A phenylalanine set in a loop of the target, dTDP-4-dehydrorhamnose 3,5-epimerase, is the landmark of this site. A proline and a glycine lie close by, and a second loop and a short helix complete the surface. The binder is a 68-residue minibinder. Structures and outcomes alike are computed, so every effect on binding is a prediction that has not been measured experimentally.

Target sequence: MKFKTTEIKGLILVEPSVFEDERGHFMEFYNSRTFQANGIDVEFVQDNLSHSKKGVIRGLHFQEQPFEQGKLVRVAHGSALDVVLDLRKDSPTFGQTYSLILSAENNFMLWIPAGFAHGFEALSDDVVFIYKVTKYYNQSSEKGIRYNDPELNIKWQTKEPIVSKKDSVLPTLKEYLSRNEIKIK

Starting binder sequence: MSPIERLLEELERAIASGAPPPYIRAIINQLTIMAIRAGDYDLLLALIVLRNKLRQEEEEEEERRRRQ

Predicted structure:
């Protein structure tokens, strides 16, 4: 299992070792000892699965303090464009995005530290997306940034995105950053 | 002149002189932290847009070099 740094500090590409034979394949996609030895020393408390049809975009989602989530994400079937946005306070790469293709063919995983917003686009007819999180779901802390924020300029592949009503009305990053100033006044 | 204003002038000079991308990114990184701490979200958003523009220009130049 290989752990590769990205241009964003703490965001780690994880490549499992895959063992194939005539019946199929086997891989460990999480092992707490291996992850700890590579600087990912966390406790995962909840695992989630979603199924999405081609052209579905989910995100960009995160939970605010004290319920910020680290995430280990992968695609078990199909292919997805995975996208993260750095929202960590005091990050020199605040507002920077990172994207990669996660698929059942490449078996890539992404370790996403707390403080990122996360989303994906389903690139194949069916996508099974699986992820582990370090904090339980908390509805009141759940927030997001609009997938089509013009200043982020995320290069989604579909020209006809299928997006939930909730995700379609998420704030832009600009709107999100200005909310506390408006509420304080 | 404030520390942010001095660093913005250095950024402008570095871009105009064609300084190496890692040098320009280091200035943008420092300005990003300063903007967050100052609560200057207009500057923060401008830096985000600039970083994305420079990344796209680097990718386009690398693509052209690969095709030569």
């Amino acid at each position: 299992m290989k752990f590769k740094t990205t241009e964003i500090k703490g965001l780690i590409l994880v490549e499992p070792s895959v063992f194939e034979d005539e019946r199929g394949h086997f891989m460990e996609f999480y092992n707490s000892r291996t992850f700890q030895a590579n600087g990912i020393d966390v406790e995962f408390v909840q695992d989630n699965l979603s199924h999405s049809k081609k052209g579905v975009i989910r995100g960009l989602h995160f939970q605010e303090q004290p319920f910020e989530q680290g995430k280990l994400v992968r695609v078990a079937h199909g292919s997805a464009l995975d996208v993260v946005l750095d929202l960590r306070k005091d990050s020199p790469t605040f507002g920077q995005t990172y994207s990669l293709i996660l698929s059942a063919e490449n078996n890539f995983m992404l370790w996403i530290p707390a403080g990122f917003a996360h989303g994906f686009e389903a690139l194949s007819d069916d996508v099974v997306f699986i992820y582990k999180v370090t904090k339980y779901y908390n509805q009141s802390s759940e927030k997001g940034i609009r997938y089509n924020d013009p200043e982020l300029n995320i290069k989604w592949q579909t020209k006809e995105p299928i997006v939930s009503k909730k995700d379609s009305v998420l704030p832009t990053l600009k709107e999100y950053l200005s909310r506390n100033e408006i509420k304080i006044k | 002149m404030s520390p942010i204003e001095r660093l913005l002038e250095e950024l402008e000079r570095a871009i105009a002189s064609g300084a190496p991308p890692p040098y320009i990114r280091a200035i943008i990184n420092q300005l990003t932290i300063m903007a967050i701490r100052a609560g200057d979200y207009d500057l923060l958003l401008a830096l985000i847009v600039l970083r994305n523009k420079l990344r796209q220009e680097e990718e386009e130049e690398e693509e052209r070099r690969r095709r030569q």

At the start, binder helix 2 lays Asn29, Thr32 and Ile33 against target Pro92, while its Arg37 pairs with target Asp90. Binder Thr32 and Ile36 also meet target Phe94, as do Leu44 and Ile48 from helix 3. That helix spans the site, from Tyr41 against target Leu177 to Arg55 at the backbone of target Thr97. All replacements are in the binder.

## Design 1

R37I/L44F/L45I/R55H scores far below the starting design. The original residues supply a salt bridge to target Asp90, packing against Phe94 and Lys174, and a hydrogen bond to the Thr97 backbone. The variant cannot be placed reliably on the target, so its contacts are unknown, and no single replacement can be blamed.

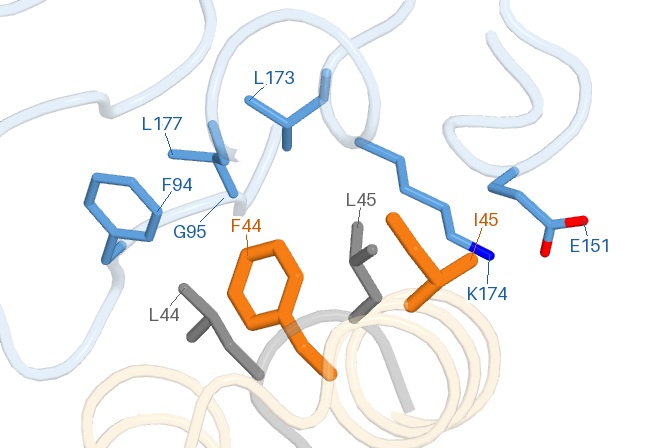
L44F/L45I near target Phe94, Leu173 and Lys174, with old side chains in gray, new ones in orange and target residues in blue. The close-ups each come from a single predicted structure, whose polar contacts are dashed; only those that persist from model to model count as bonds in the text.

## Design 2

I36N is predicted to bind better than the starting design. In binder helix 2, the isoleucine leans on target Phe94; the asparagine instead lies against target Lys89 and hydrogen bonds to its backbone. A small amide probably suits this polar stretch of main chain better than a hydrocarbon does. I36N is carried forward.

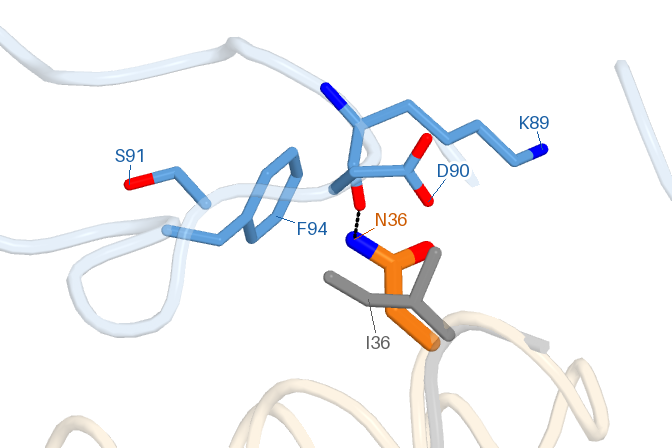
I36N beside target Lys89, Asp90 and Phe94.

## Design 3

V49P/R51Y ranks far lower than the best design so far. In binder helix 3, Val49 touches target Glu151, and Arg51 hydrogen bonds to the target's Pro92 backbone while lying along Gln96. No trustworthy complex emerges for the variant. Proline may distort the helix and tyrosine may fail to replace arginine's bond, but the two effects cannot be separated.

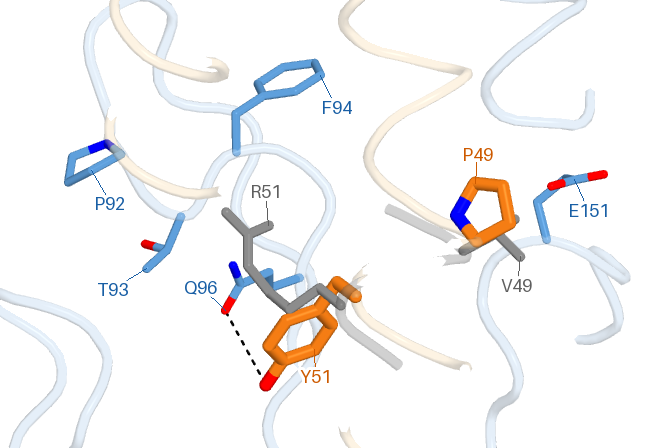
V49P/R51Y with target Pro92, Gln96 and Glu151.

## Design 4

With N29Q/I33E/L45F/V49S, the design is expected to be a much weaker binder. Binder Asn29 and Ile33 originally cover target Pro92, Leu45 meets target Leu173 and Lys174, and Val49 meets target Glu151. The new binding mode is uncertain, so a charge beside the proline ring and crowding at position 45 are only possible causes.

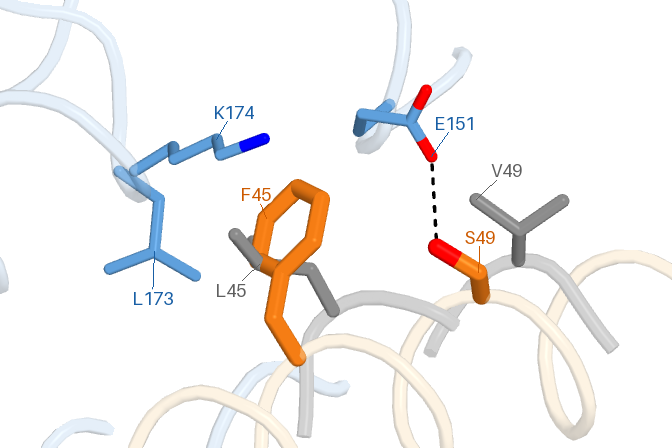
L45F/V49S facing target Glu151, Leu173 and Lys174.

## Design 5

T32V/L45I scores above the best design so far. Binder Val32 has a methyl in place of threonine's hydroxyl, and keeps target Phe94 while letting go of Pro92. Binder Ile45 retains target Leu173 and Lys174 and adds Glu151.

Elsewhere, binder Asp42 gains a salt bridge to target Lys174, Tyr41 reaches target Ser178, and Arg51 adds a hydrogen bond to the target's Phe94 backbone, while binder Asn52 loses its bond to the backbone of target Glu151. The helices seem to settle more favorably, though neither replacement can take the credit alone. Both are kept alongside I36N.

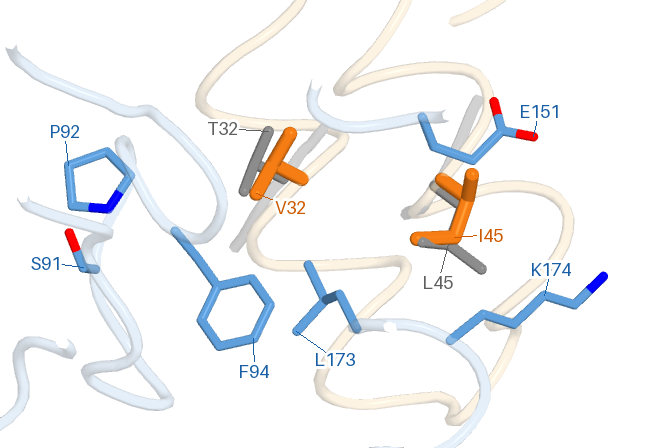
T32V/L45I with target Pro92, Phe94, Glu151, Leu173 and Lys174.

## Design 6

L44F, now on its own, is predicted to be strongly deleterious. Leu44 in binder helix 3 rests against target Phe94, and with phenylalanine there the binder has no dependable placement. The larger, rigid ring probably does not fit. It could also account for design 1, although that does not clear the other replacements made there.

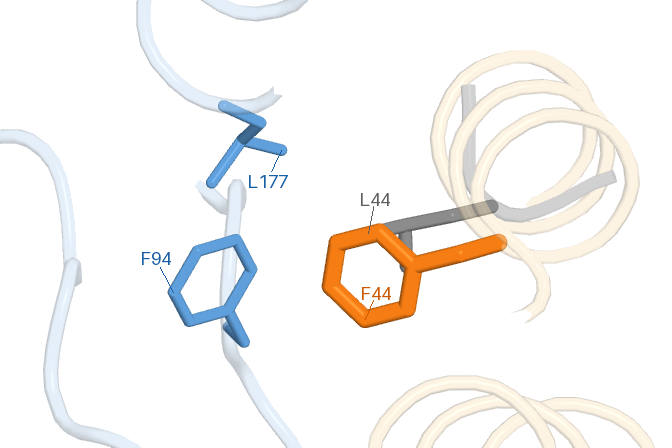
L44F next to target Phe94 and Leu177.

## Design 7

I33V/D42T/R51D/R55A is predicted to bind far worse than the best design so far. Besides trimming a contact residue at target Pro92, it removes the side chains that pair with target Lys174 and hydrogen bond to the target backbone at Pro92, Phe94 and Thr97. Losing so much polar anchoring is a plausible cause, but the modeled complex is too uncertain to reveal new contacts.

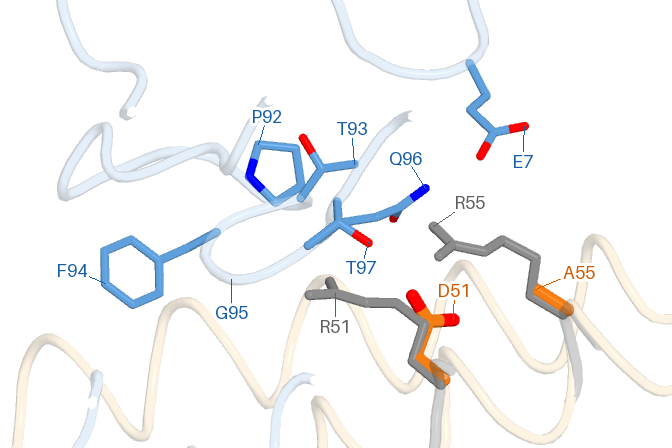
R51D/R55A, with the variant laid onto the earlier design's pose, near target Glu7, Pro92, Phe94, Gln96 and Thr97.

## Design 8

The single replacement N52F ranks much lower than the best design so far. Asn52 in binder helix 3 only grazes target Glu151 and Leu152, whereas phenylalanine packs against target Asn153. The contacts do not explain so large a drop; perhaps a bulky nonpolar ring is a poor match for this largely polar loop.

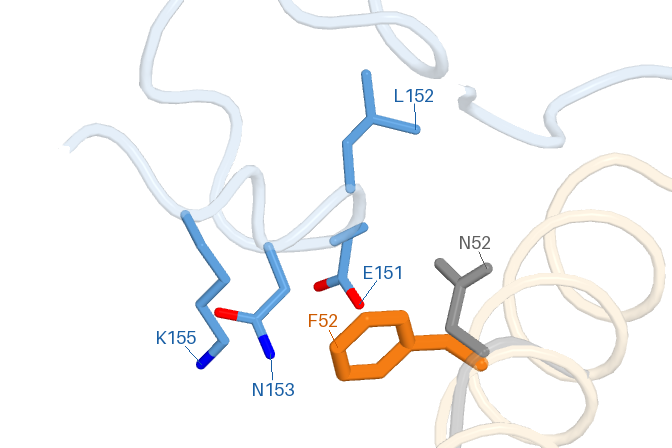
N52F alongside target Glu151, Leu152 and Asn153.

## Design 9

Y41R/N52F scores far below the best design so far. Binder Arg41 keeps tyrosine's contacts with target Leu177 and Ser178 but not Glu181. Binder Phe52 again meets target Asn153, and binder Asn36 gains packing against target Lys89. Since N52F alone produces a large drop, this says little about arginine at position 41.

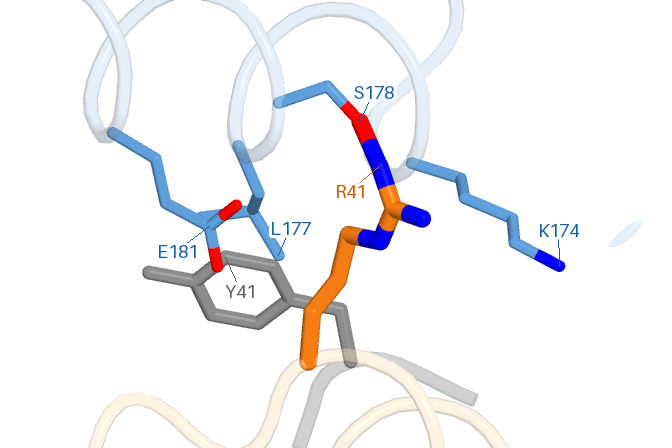
Y41R beside target Leu177, Ser178 and Glu181.

## Design 10

The combination N29H/D42N/I48V/R51W is predicted to be highly deleterious. Neutral Asn42 in the binder loses the salt bridge to target Lys174, and the shorter Val48 keeps target Gly95 but no longer reaches Phe94. Binder Trp51 hydrogen bonds to target Gln96 in place of arginine's bonds to the loop backbone. Binder His29 adds a contact with target Thr93, but such gains apparently cannot offset the losses, whose individual weights are unknown.

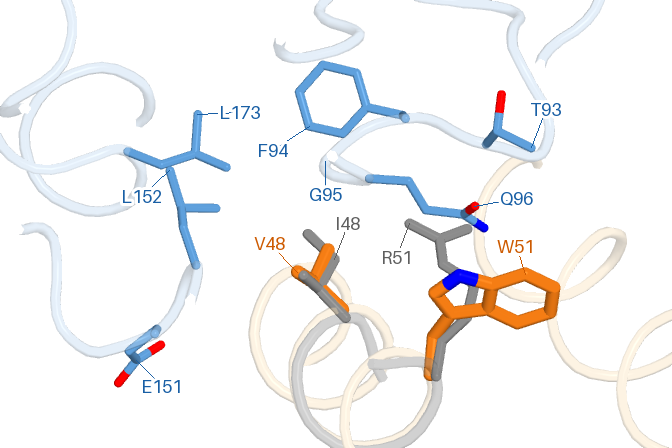
I48V/R51W with target Phe94, Gly95 and Gln96.

## Design 11

Q56E is predicted to be about neutral. Gln56 in binder helix 3 just brushes target Lys155, and glutamate forms a salt bridge with it. At the rim of an interface, such a pair may only repay the cost of displacing water from its charges. The replacement is not adopted here.

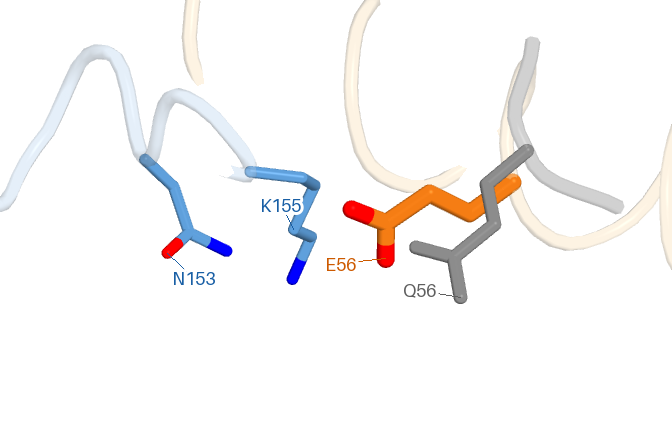
Q56E near target Asn153 and Lys155.

## Design 12

V32F/D42P is expected to make a far weaker binder. Before the change, binder Val32 sits against target Phe94 and binder Asp42 pairs with target Lys174; afterward, no convincing arrangement is found. The ring may be too large for valine's space, while proline removes the charge and could disturb helix 3.

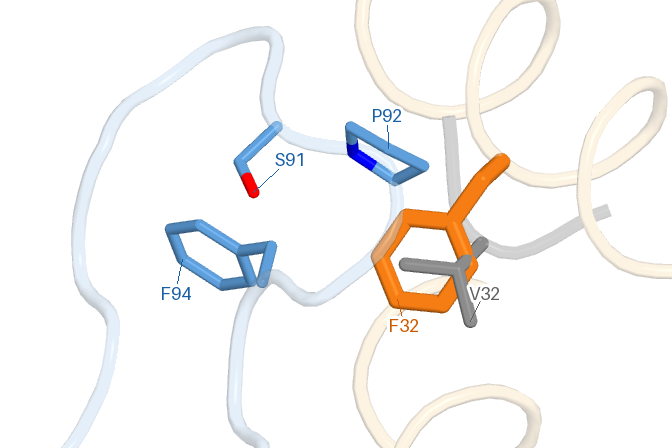
V32F with target Ser91, Pro92 and Phe94.

## Design 13

R51N ranks lower than the best design so far. Binder Arg51 hydrogen bonds to the target backbone at Pro92 and Phe94 and lies against Thr93 and Gln96. Asparagine keeps only a faint contact with target Gln96, and binder Tyr41 also slips off target Ser178. Asparagine can donate hydrogen bonds too, so this isolated replacement suggests that arginine's reach and its guanidinium group matter.

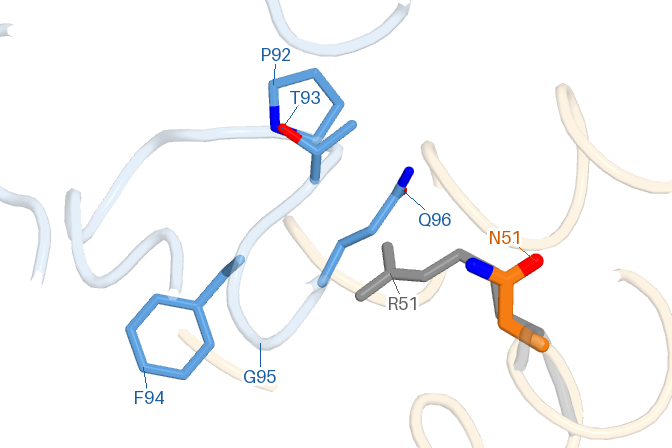
R51N facing target Pro92, Thr93, Phe94 and Gln96.

## Design 14

A19R/R25I/I33V/Q56E is predicted to bind better than the best design so far. Binder positions 19, in a loop, and 25, in helix 2, make no consistent target contact before or after. Binder Val33 covers target Pro92 as isoleucine does, and Glu56 only skims target Asn153 and Lys155, without the salt bridge of design 11. These contacts leave the gain unexplained. All four replacements are carried forward.

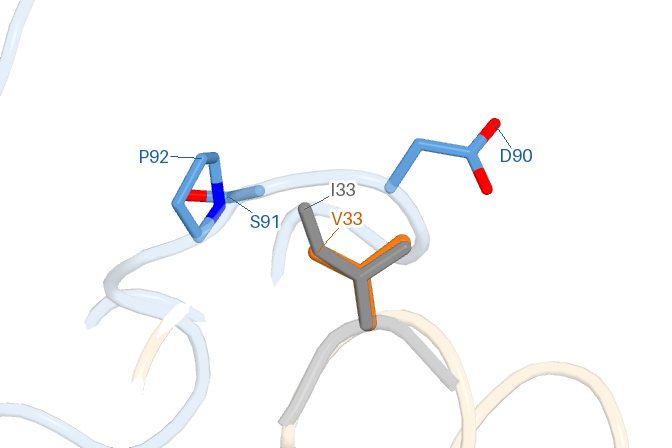
I33V beside target Asp90, Ser91 and Pro92.

## Design 15

N36T/Y41R/I45L/R51K scores far below the best design so far. Binder Thr36 loses the hydrogen bond to the target's Lys89 backbone, Leu45 retains only target Lys174, and the salt bridge from binder Asp42 disappears. Binder Lys51 bonds to target Gln96 and the Pro92 backbone, but no longer to that of Phe94.

New hydrogen bonds form, including one from binder Arg41 to target Ser178. They seem to be worth less than the contacts given up, though the cost cannot be assigned to one replacement.

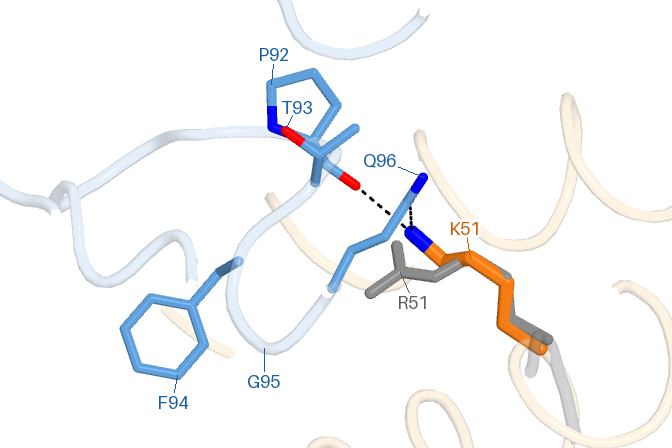
R51K with target Pro92, Phe94 and Gln96.

## Design 16

With V32I/R55E, the design is predicted to bind much worse. Binder Ile32, though larger than valine, makes only glancing contact with target Ser91, Pro92 and Phe94. Binder Arg55 pairs with target Glu7, lies along Gln96 and bonds to the Thr97 backbone, whereas glutamate scarcely reaches Gln96. Reversing the charge near the target's Glu7 is a likely cost, but poorer packing at position 32 may contribute.

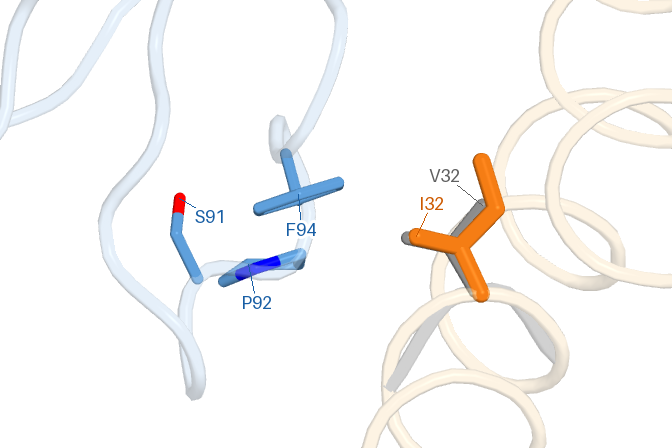
V32I next to target Ser91, Pro92 and Phe94.

## Design 17

I48F ranks far lower than the best design so far. The ring in binder helix 3 keeps isoleucine's contacts with target Phe94 and Gly95 and adds Leu173. Some other contacts form too, but binder Ile45 loses target Leu173 and binder Val49 loses target Glu151. The extra bulk probably wins its place by displacing well-fitted neighbors.

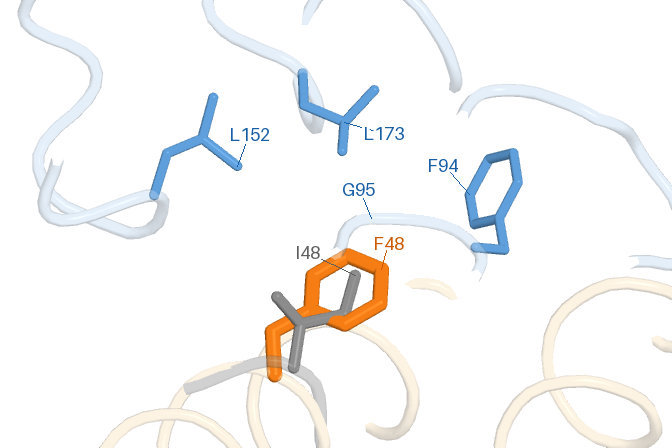
I48F among target Phe94, Gly95, Leu152 and Leu173.

## The resulting binder

The best overall is design 14, which ranks far higher than the start and carries A19R/R25I/T32V/I33V/I36N/L45I/Q56E.

Final binder sequence: MSPIERLLEELERAIASGRPPPYIIAIINQLVVMANRAGDYDLLIALIVLRNKLREEEEEEEERRRRQ

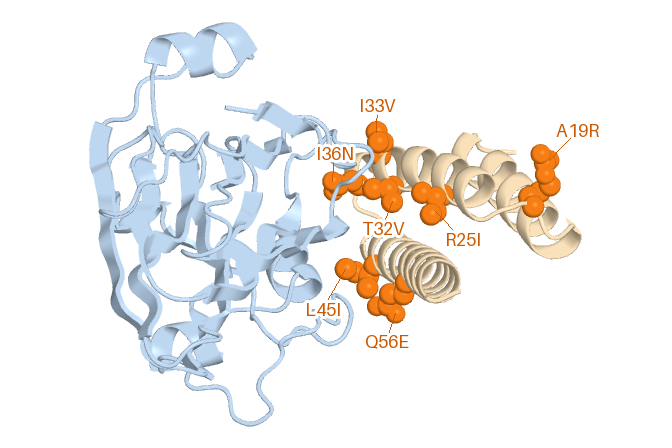
The whole final complex, with the target in pale blue, the binder in pale orange and side chains that differ from the start as orange spheres.

## What this target wants

The predictions favor compact aliphatic side chains around target Phe94, supplied by binder Val32, Leu44 and Ile48. Binder Ile45 and Val49 extend that surface toward target Glu151, with Ile45 also meeting Leu173 and Lys174. Binder Asn29 and Val33 cover target Pro92, and Tyr41 rests on target Leu177 and Ser178.

Around this core, they favor polar side chains that reach the target's backbone: binder Asn36 to Lys89, and binder Arg51 to Pro92 and Phe94, each supported by a single replacement. The best design also pairs binder Arg37, Asp42 and Arg55 with target Asp90, Lys174 and Glu7, respectively, and Arg55 bonds to the target's Thr97 backbone. These charges look worth keeping, although they are only ever replaced in combination.

The clearest thing to avoid is phenylalanine at binder position 44, 48 or 52, followed by shortening Arg51 to asparagine. Prolines in helix 3 and an acid at position 55 are suspect on less direct evidence. An added contact need not improve predicted binding: this site appears to prefer side chains that fit the available space and preserve the hydrogen bonds to its Phe94 loop.